# A minibinder against a B box-type domain protein

The target is a B box-type domain-containing protein from Thermoprotei.

Target sequence: MPIKLKGLCEVCRERPATRRCELCGRRVCDLDWRGSRCTLCELASCELCGEALSVGYCAVCGRLVCEECSVEVGVARVCKECAARAMHS

Starting binder sequence: SERSRLAREAWREFMKGNYERARELLKKSGMSEREIRLFLRYLIKFHIFFSKRRSAEAAVILEELFSFVRSNEEAFGPFAQFFLRILEKLRELQ

Predicted complex (target, then binder):
């Protein structure tokens, strides 16, 4: 049986939860809080918009990107910044 | 592809803490039971690392995660490189 997590941070499982992640809803401690979201969601956030969780990476520049900030080109995913540069070159 | 779309949606649901929904999406995507187990095992190991990232064990656990992804690269398909880039970001933040 896992330990009870009532009142504990859902990321570290060791410290009292004091905040709630606006993106995933996890209750988290101060060490796992980054403004509006938990450290887990912050890590996985889109590097172009910062608003949505990433779903892939740009084949050109390597940045983590959400669906809104990227396009699929064949089997690859390319961020909209790199795609725009390719169209103008 | 539809399989890739459902797997990406499963990743998003997992990140939101909706684990049963994520499992359902992976199954719907047509992944084999072995692929689903590997995908979910990665996600569980990732959360264990993240919960212990401030401990003395963190560096060892992180390298085990890298090894796990690389050893199963074919099964993870396009997600292998996505996972490796997330782990690289974690290493840089340590």
């Amino acid at each position: 049986m896992p330990i009870k997590l009532k009142g504990l941070c859902e990321v570290c499982r060791e410290r009292p939860a004091t905040r709630r992640c606006e993106l995933c809803g996890r209750r988290v401690c101060d060490l796992d809080w980054r403004g509006s979201r938990c450290t887990l969601c912050e890590l996985a956030s889109c590097e172009l918009c910062g608003e949505a969780l990433s779903v892939g990476y740009c084949a050109v520049c390597g940045r983590l990107v959400c669906e809104e900030c990227s396009v699929e080109v064949g089997v690859a995913r390319v961020c909209k910044e790199c795609a725009a540069r390719a169209m103008h070159s | 592809s539809e399989r890739s779309r459902l797997a990406r949606e499963a990743w998003r649901e997992f990140m939101k803490g909706n684990y049963e929904r994520a499992r359902e999406l992976l199954k719907k995507s047509g992944m084999s039971e072995r692929e689903i187990r590997l995908f979910l095992r990665y996600l569980i190991k990732f959360h264990i690392f993240f919960s212990k990232r401030r401990s003395a064990e963190a560096a060892v656990i992180l390298e085990e995660l890298f090894s796990f992804v690389r050893s199963n690269e074919e099964a993870f398909g396009p997600f292998a490189q996505f996972f490796l880039r997330i782990l690289e970001k974690l290493r840089e933040l340590q």

Nothing was tested at the bench: every structure and every effect on binding is a model's prediction.

## Helices 5 and 1 along the target's strands

The first mutant altered the binder by Q81V, in helix 5, where the glutamine lay against the target's Y57. Its predicted grip on the target was thereby loosened. The model could not place this mutant with confidence, so there were no new contacts to read. Valine is short, branched and a mediocre helix former, and this position may prefer a longer, polar side chain.

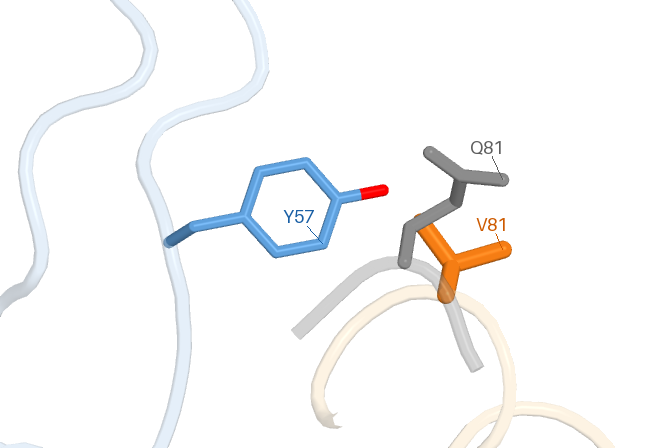
Binder mutation Q81V beside target Y57, with the old side chain in gray, the new one in orange and target residues in blue. Here and below, any dashes link polar atoms that lie close in one sampled model; the text follows the consensus of the predictions, so the two can differ.

Next came W11F in helix 1, where the tryptophan hydrogen-bonded to the backbone of target S54. The prediction was a worse binder, again without a reliable placement. Phenylalanine keeps an aromatic ring but is smaller and has no indole NH to donate, which probably explains the loss.

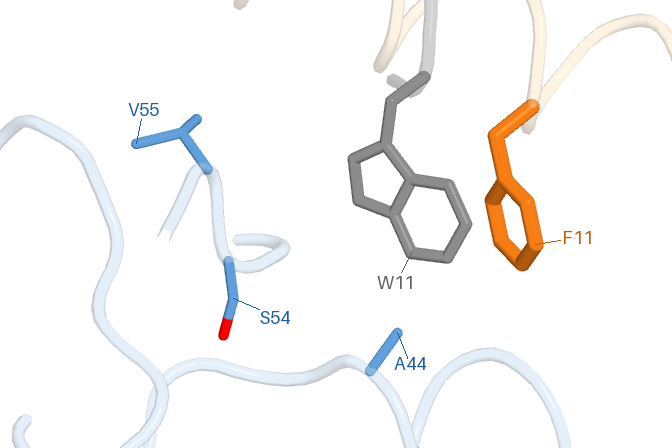
W11F with target A44, S54 and V55.

Back in helix 5, R85I replaced an arginine that rested on target Y57 and G62. Compared with the working design, still the starting sequence, it produced looser predicted binding and an uncertain docking. Arginine can lay its long chain and flat, charged tip along a tyrosine ring, an arrangement isoleucine would be unlikely to reproduce.

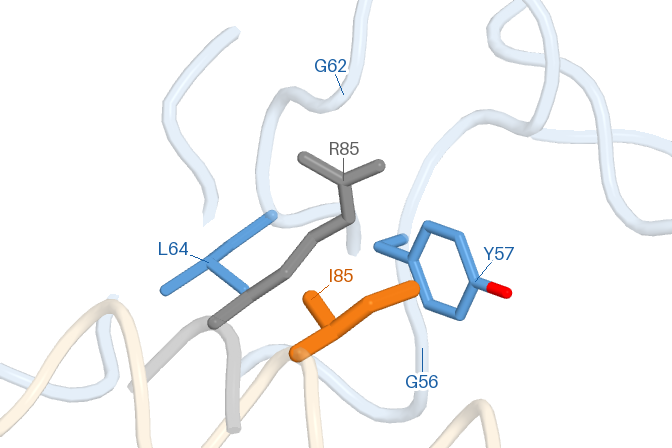
R85I overlaid on the earlier design's pose, with target G56, Y57, G62 and L64.

## Around R26 and the hydrophobic surface

The next mutant combined G17Q, in the loop after helix 1, with Q81E. The glycine only grazed target R26, while Q81 lay against Y57. Together the mutations were expected to raise affinity, and this became the working design.

Q17 hydrogen-bonded to target E10 and leaned on R26, and E81 kept the contact with Y57, although binder R54 lost touch with target L31. Giving position 17 a polar side chain that reaches the target is an attractive explanation, but neither mutation was tried alone. Glutamate is close to glutamine in length and shape, which may be why position 81 accommodated it.

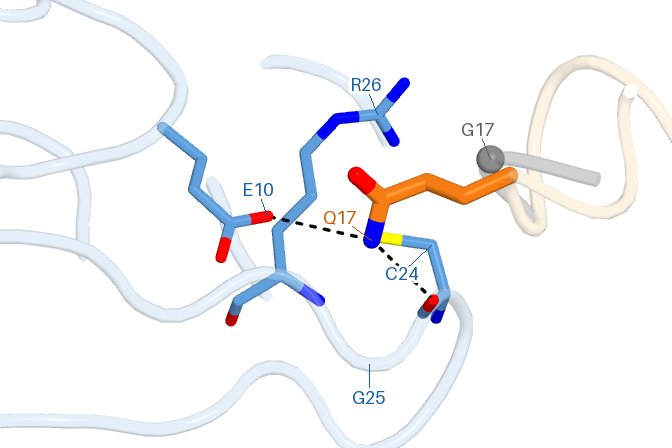
G17Q with target E10, C24, G25 and R26.

M15T and R85W were then made together. M15, in helix 1, touched target L40 and L53 and made a backbone hydrogen bond to R26; R85 still rested on Y57 and G62. This mutant was predicted to bind far less strongly than the working design, and no trustworthy complex emerged. Threonine probably cannot reach the leucines as methionine does, and tryptophan trades arginine's flexibility and charge for rigid bulk. Either could have been responsible.

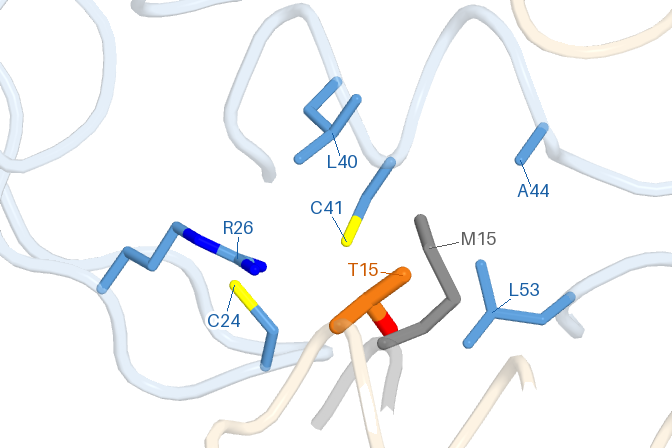
M15T overlaid on the earlier design's pose, with target C24, R26, L40, C41, A44 and L53.

Another pair was Y19H in helix 2 and F50Y in helix 3. Y19 merely brushed target R26, whereas F50 sat among target V11, T39, L40 and L43. With both introduced, predicted affinity fell sharply, and the binder's position became unclear. F50Y is the more natural suspect, since it would bring a hydroxyl into largely nonpolar surroundings, but a contribution from Y19H cannot be excluded.

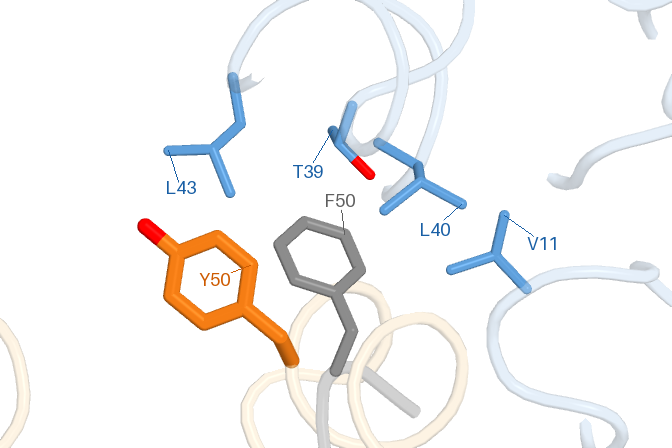
F50Y overlaid on the earlier design's pose, with target V11, T39, L40 and L43.

The binder was next altered by W11A and F82I. W11 bonded to the backbone of target S54 and also touched V55, while F82, in helix 5, covered target S54, V55, G56 and L64. The modelled grip was greatly loosened, with no dependable binding mode. Alanine removes both the ring and the hydrogen-bond donor at position 11, and isoleucine offers no flat face to lay over the strand at G56. Both are plausible costs, though the double mutant could not separate them.

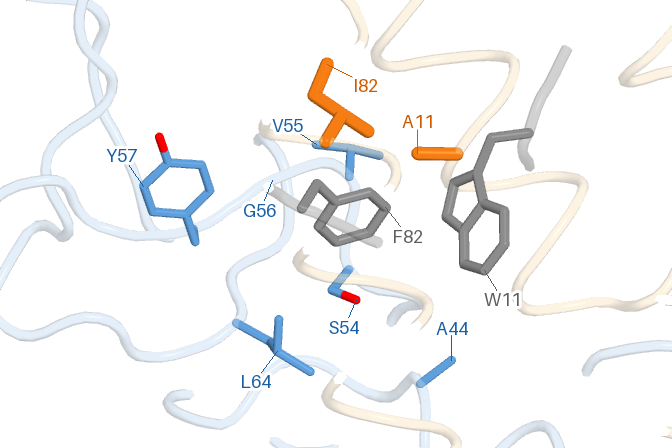
F82I and W11A overlaid on the earlier design's pose, with target A44, S54, V55, G56, Y57 and L64.

Y19F with F82R revisited the tyrosine at the fringe of target R26 and the ring spread over S54, V55, G56 and L64. The result was a much worse predicted binder, which the model could not dock convincingly. Arginine would put a charge on a mostly nonpolar surface. Together with the F82I mutant, this suggested that position 82 needs its aromatic ring, although neither substitution was made alone.

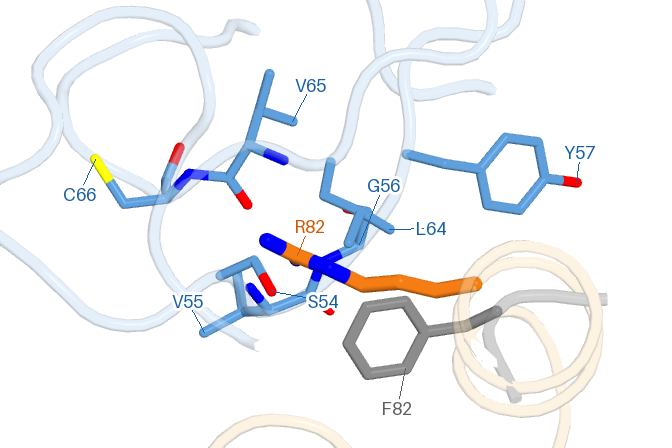
F82R overlaid on the earlier design's pose, with target S54, V55, G56, Y57, L64, V65 and C66.

## Helix 3, its adjoining loop and the flanking helices

S51G removed the side chain of a helix 3 serine that made only glancing contact with target V11 and C12. Compared with the working design, it produced far tighter predicted binding and was carried forward. G51 skimmed the same residues just as lightly, so the contacts did not explain the gain. Perhaps glycine let the helix settle more comfortably against the target's loop.

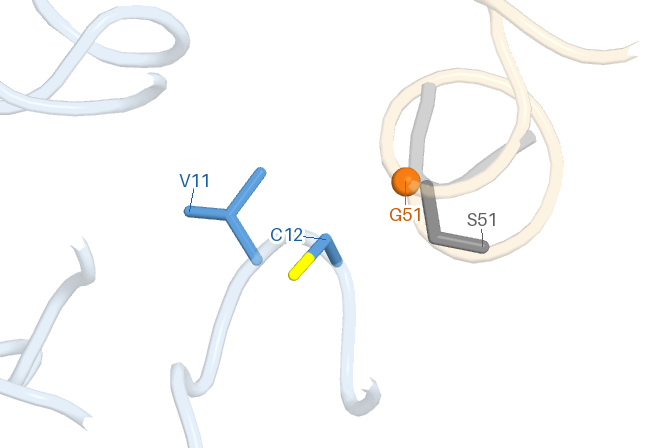
S51G with target V11 and C12.

F14D and R53V followed as a pair. F14, in helix 1, was only marginally in contact with target R26. R53, in the loop after helix 3, formed a salt bridge with target D32 and a hydrogen bond to T39, while lying near the like-charged R34. The mutations were expected to lower affinity steeply, and the structure of the complex was left in doubt. Valine can make neither of R53's polar bonds, and aspartate in place of phenylalanine might also unsettle the binder's own fold.

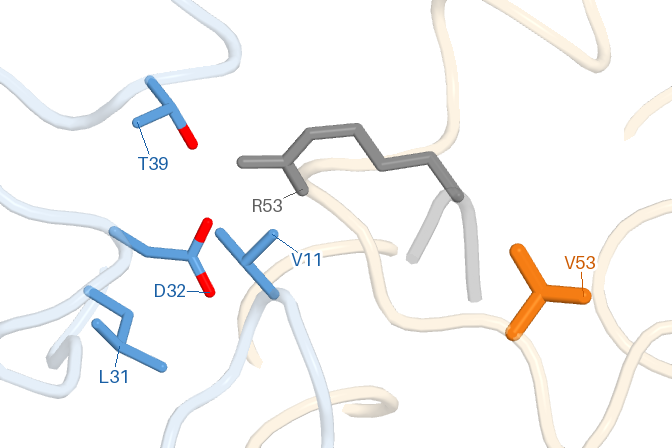
R53V overlaid on the earlier design's pose, with target V11, L31, D32 and T39.

H47M changed a helix 3 histidine that hydrogen-bonded to target R26 and touched L40. The mutant was computed to bind far less strongly than the working design.

Methionine kept the L40 contact but lost the bond to R26, and the effects spread. Binder F46 came away from target L40, F50 from V11, and R8 lost its salt bridge with E67. Binder R53 drew near the like-charged target R15, while R85 gained a hydrogen bond to the backbone of G62. The histidine's polar contact may therefore have helped hold the wider interface in register.

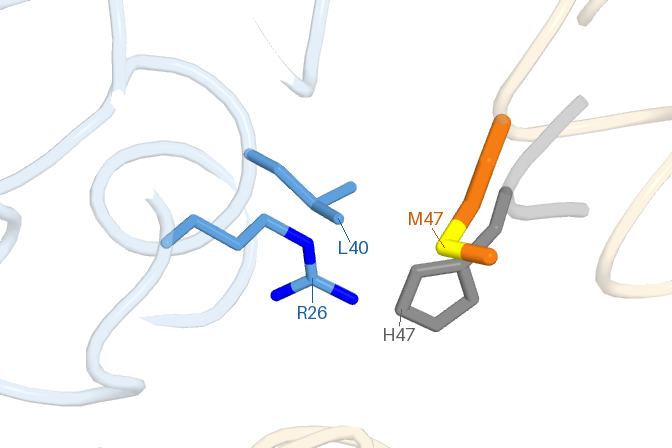
H47M with target R26 and L40.

R85M returned to the helix 5 arginine lying on target Y57 and G62. With it introduced, predicted affinity fell a long way, and the model found no secure placement. Methionine is long and flexible, so those properties alone seemed insufficient. Isoleucine, tryptophan (in a double mutant) and methionine all lack arginine's charged guanidinium group, which was probably what mattered beside the tyrosine.

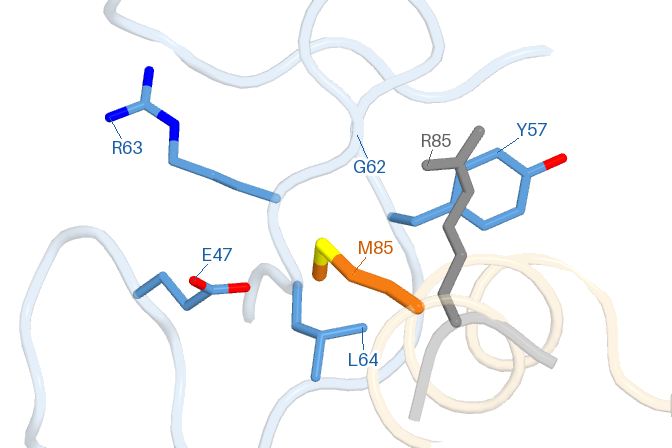
R85M overlaid on the earlier design's pose, with target E47, Y57, G62, R63 and L64.

The binder was then altered by F50T alone, at the ring nestled among target V11, T39, L40 and L43. Its predicted grip was thereby severely weakened, and its orientation became uncertain. Threonine would leave much of this patch uncovered. Like the earlier tyrosine, it also adds a hydroxyl, so both mutants fit a preference for a large, wholly nonpolar side chain.

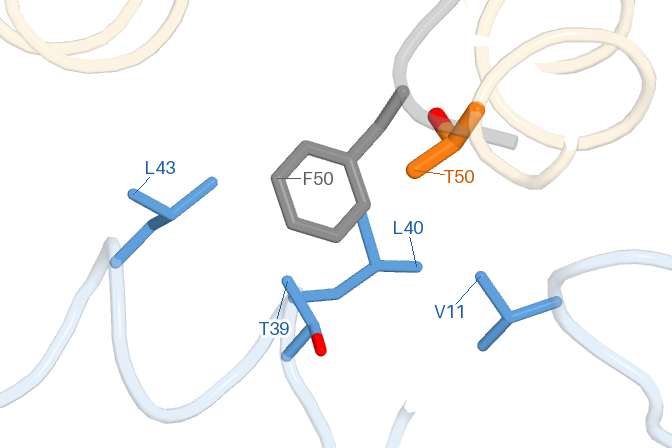
F50T with target V11, T39, L40 and L43.

R54L changed the other arginine of the loop after helix 3. R54 formed a salt bridge with target D32 and a hydrogen bond to the backbone of L31, despite the nearby positive charges of target R15 and R34. The prediction was a far worse binder. Leucine made no lasting contact with the target, and binder F46 lost its contact with target L43. Evidently the polar bonds were worth more in the model than any relief from repulsion.

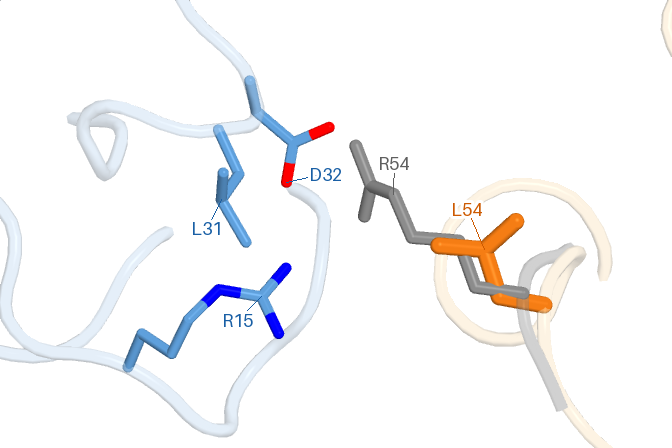
R54L with target R15, L31 and D32.

## Near E67 and R26

R12K, in helix 1, exchanged an arginine that lay against target V55 and formed a salt bridge with E67. It produced tighter predicted binding than the working design and took its place. Lysine kept both interactions, as suits a side chain with a nonpolar stem and a positive tip. The only addition was binder E9 coming close to the like-charged E67, so the contacts gave no clear reason for the improvement.

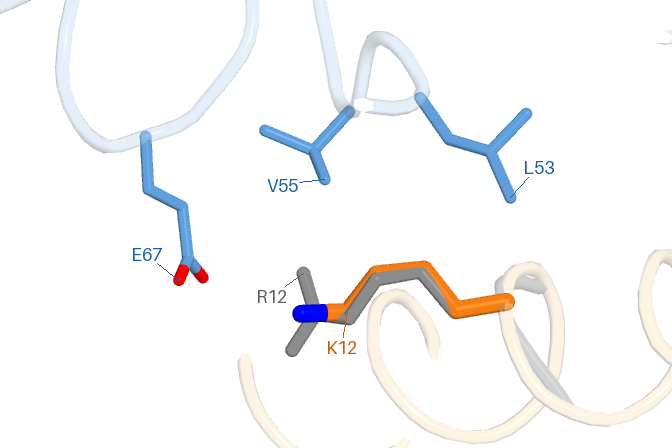
R12K with target L53, V55 and E67.

H47M was tried again, now with K12 present; the histidine still bonded to target R26 and touched L40. The mutation was expected to lower affinity, though less drastically than before.

M47 again kept only the L40 contact. Binder F46 and F50 once more lost target L40 and V11 respectively, and W11 lost A44. Binder I48 picked up target R13, and R53 again approached target R15. Seeing similar slippage on both backgrounds supported the idea that H47 helps position helix 3.

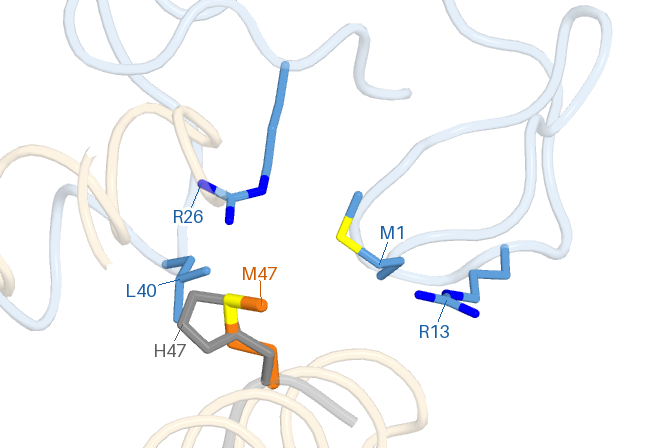
H47M with target M1, R13, R26 and L40.

## The complete interface

The best design carried R12K, G17Q, S51G and Q81E. It was predicted to bind far better than the starting design, with a confidently modelled interface.

Final binder sequence: SERSRLAREAWKEFMKQNYERARELLKKSGMSEREIRLFLRYLIKFHIFFGKRRSAEAAVILEELFSFVRSNEEAFGPFAEFFLRILEKLRELQ

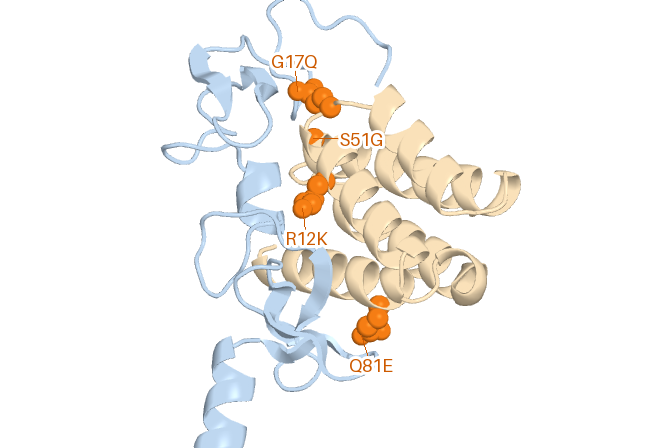
The whole final complex, with the target in pale blue, the binder in pale orange and the side chains that differ from the start as orange spheres.

The predictions favor a binder that covers the target's nonpolar surfaces with large side chains: F50 over V11, T39, L40 and L43, F82 across S54 to G56 and L64, and M15 against L40 and L53. The evidence for F82 and M15 came only from double mutants. Binder F46, I86, K89 and L90 also gathered around target L43, but were never varied.

Around that center, the predictions favor specific polar partners: binder W11 for the backbone of target S54, H47 for R26, R53 and R54 for D32, and R85 beside Y57. Target E67 was met by binder R8 and by position 12, where lysine was preferred to arginine. Glycine was favored over serine at 51, and Q17 and E81 were favored as a pair. The changes to avoid, on these predictions, are shrinking the central hydrophobic side chains, giving them a hydroxyl or a charge, and replacing the surrounding polar contacts with purely nonpolar ones.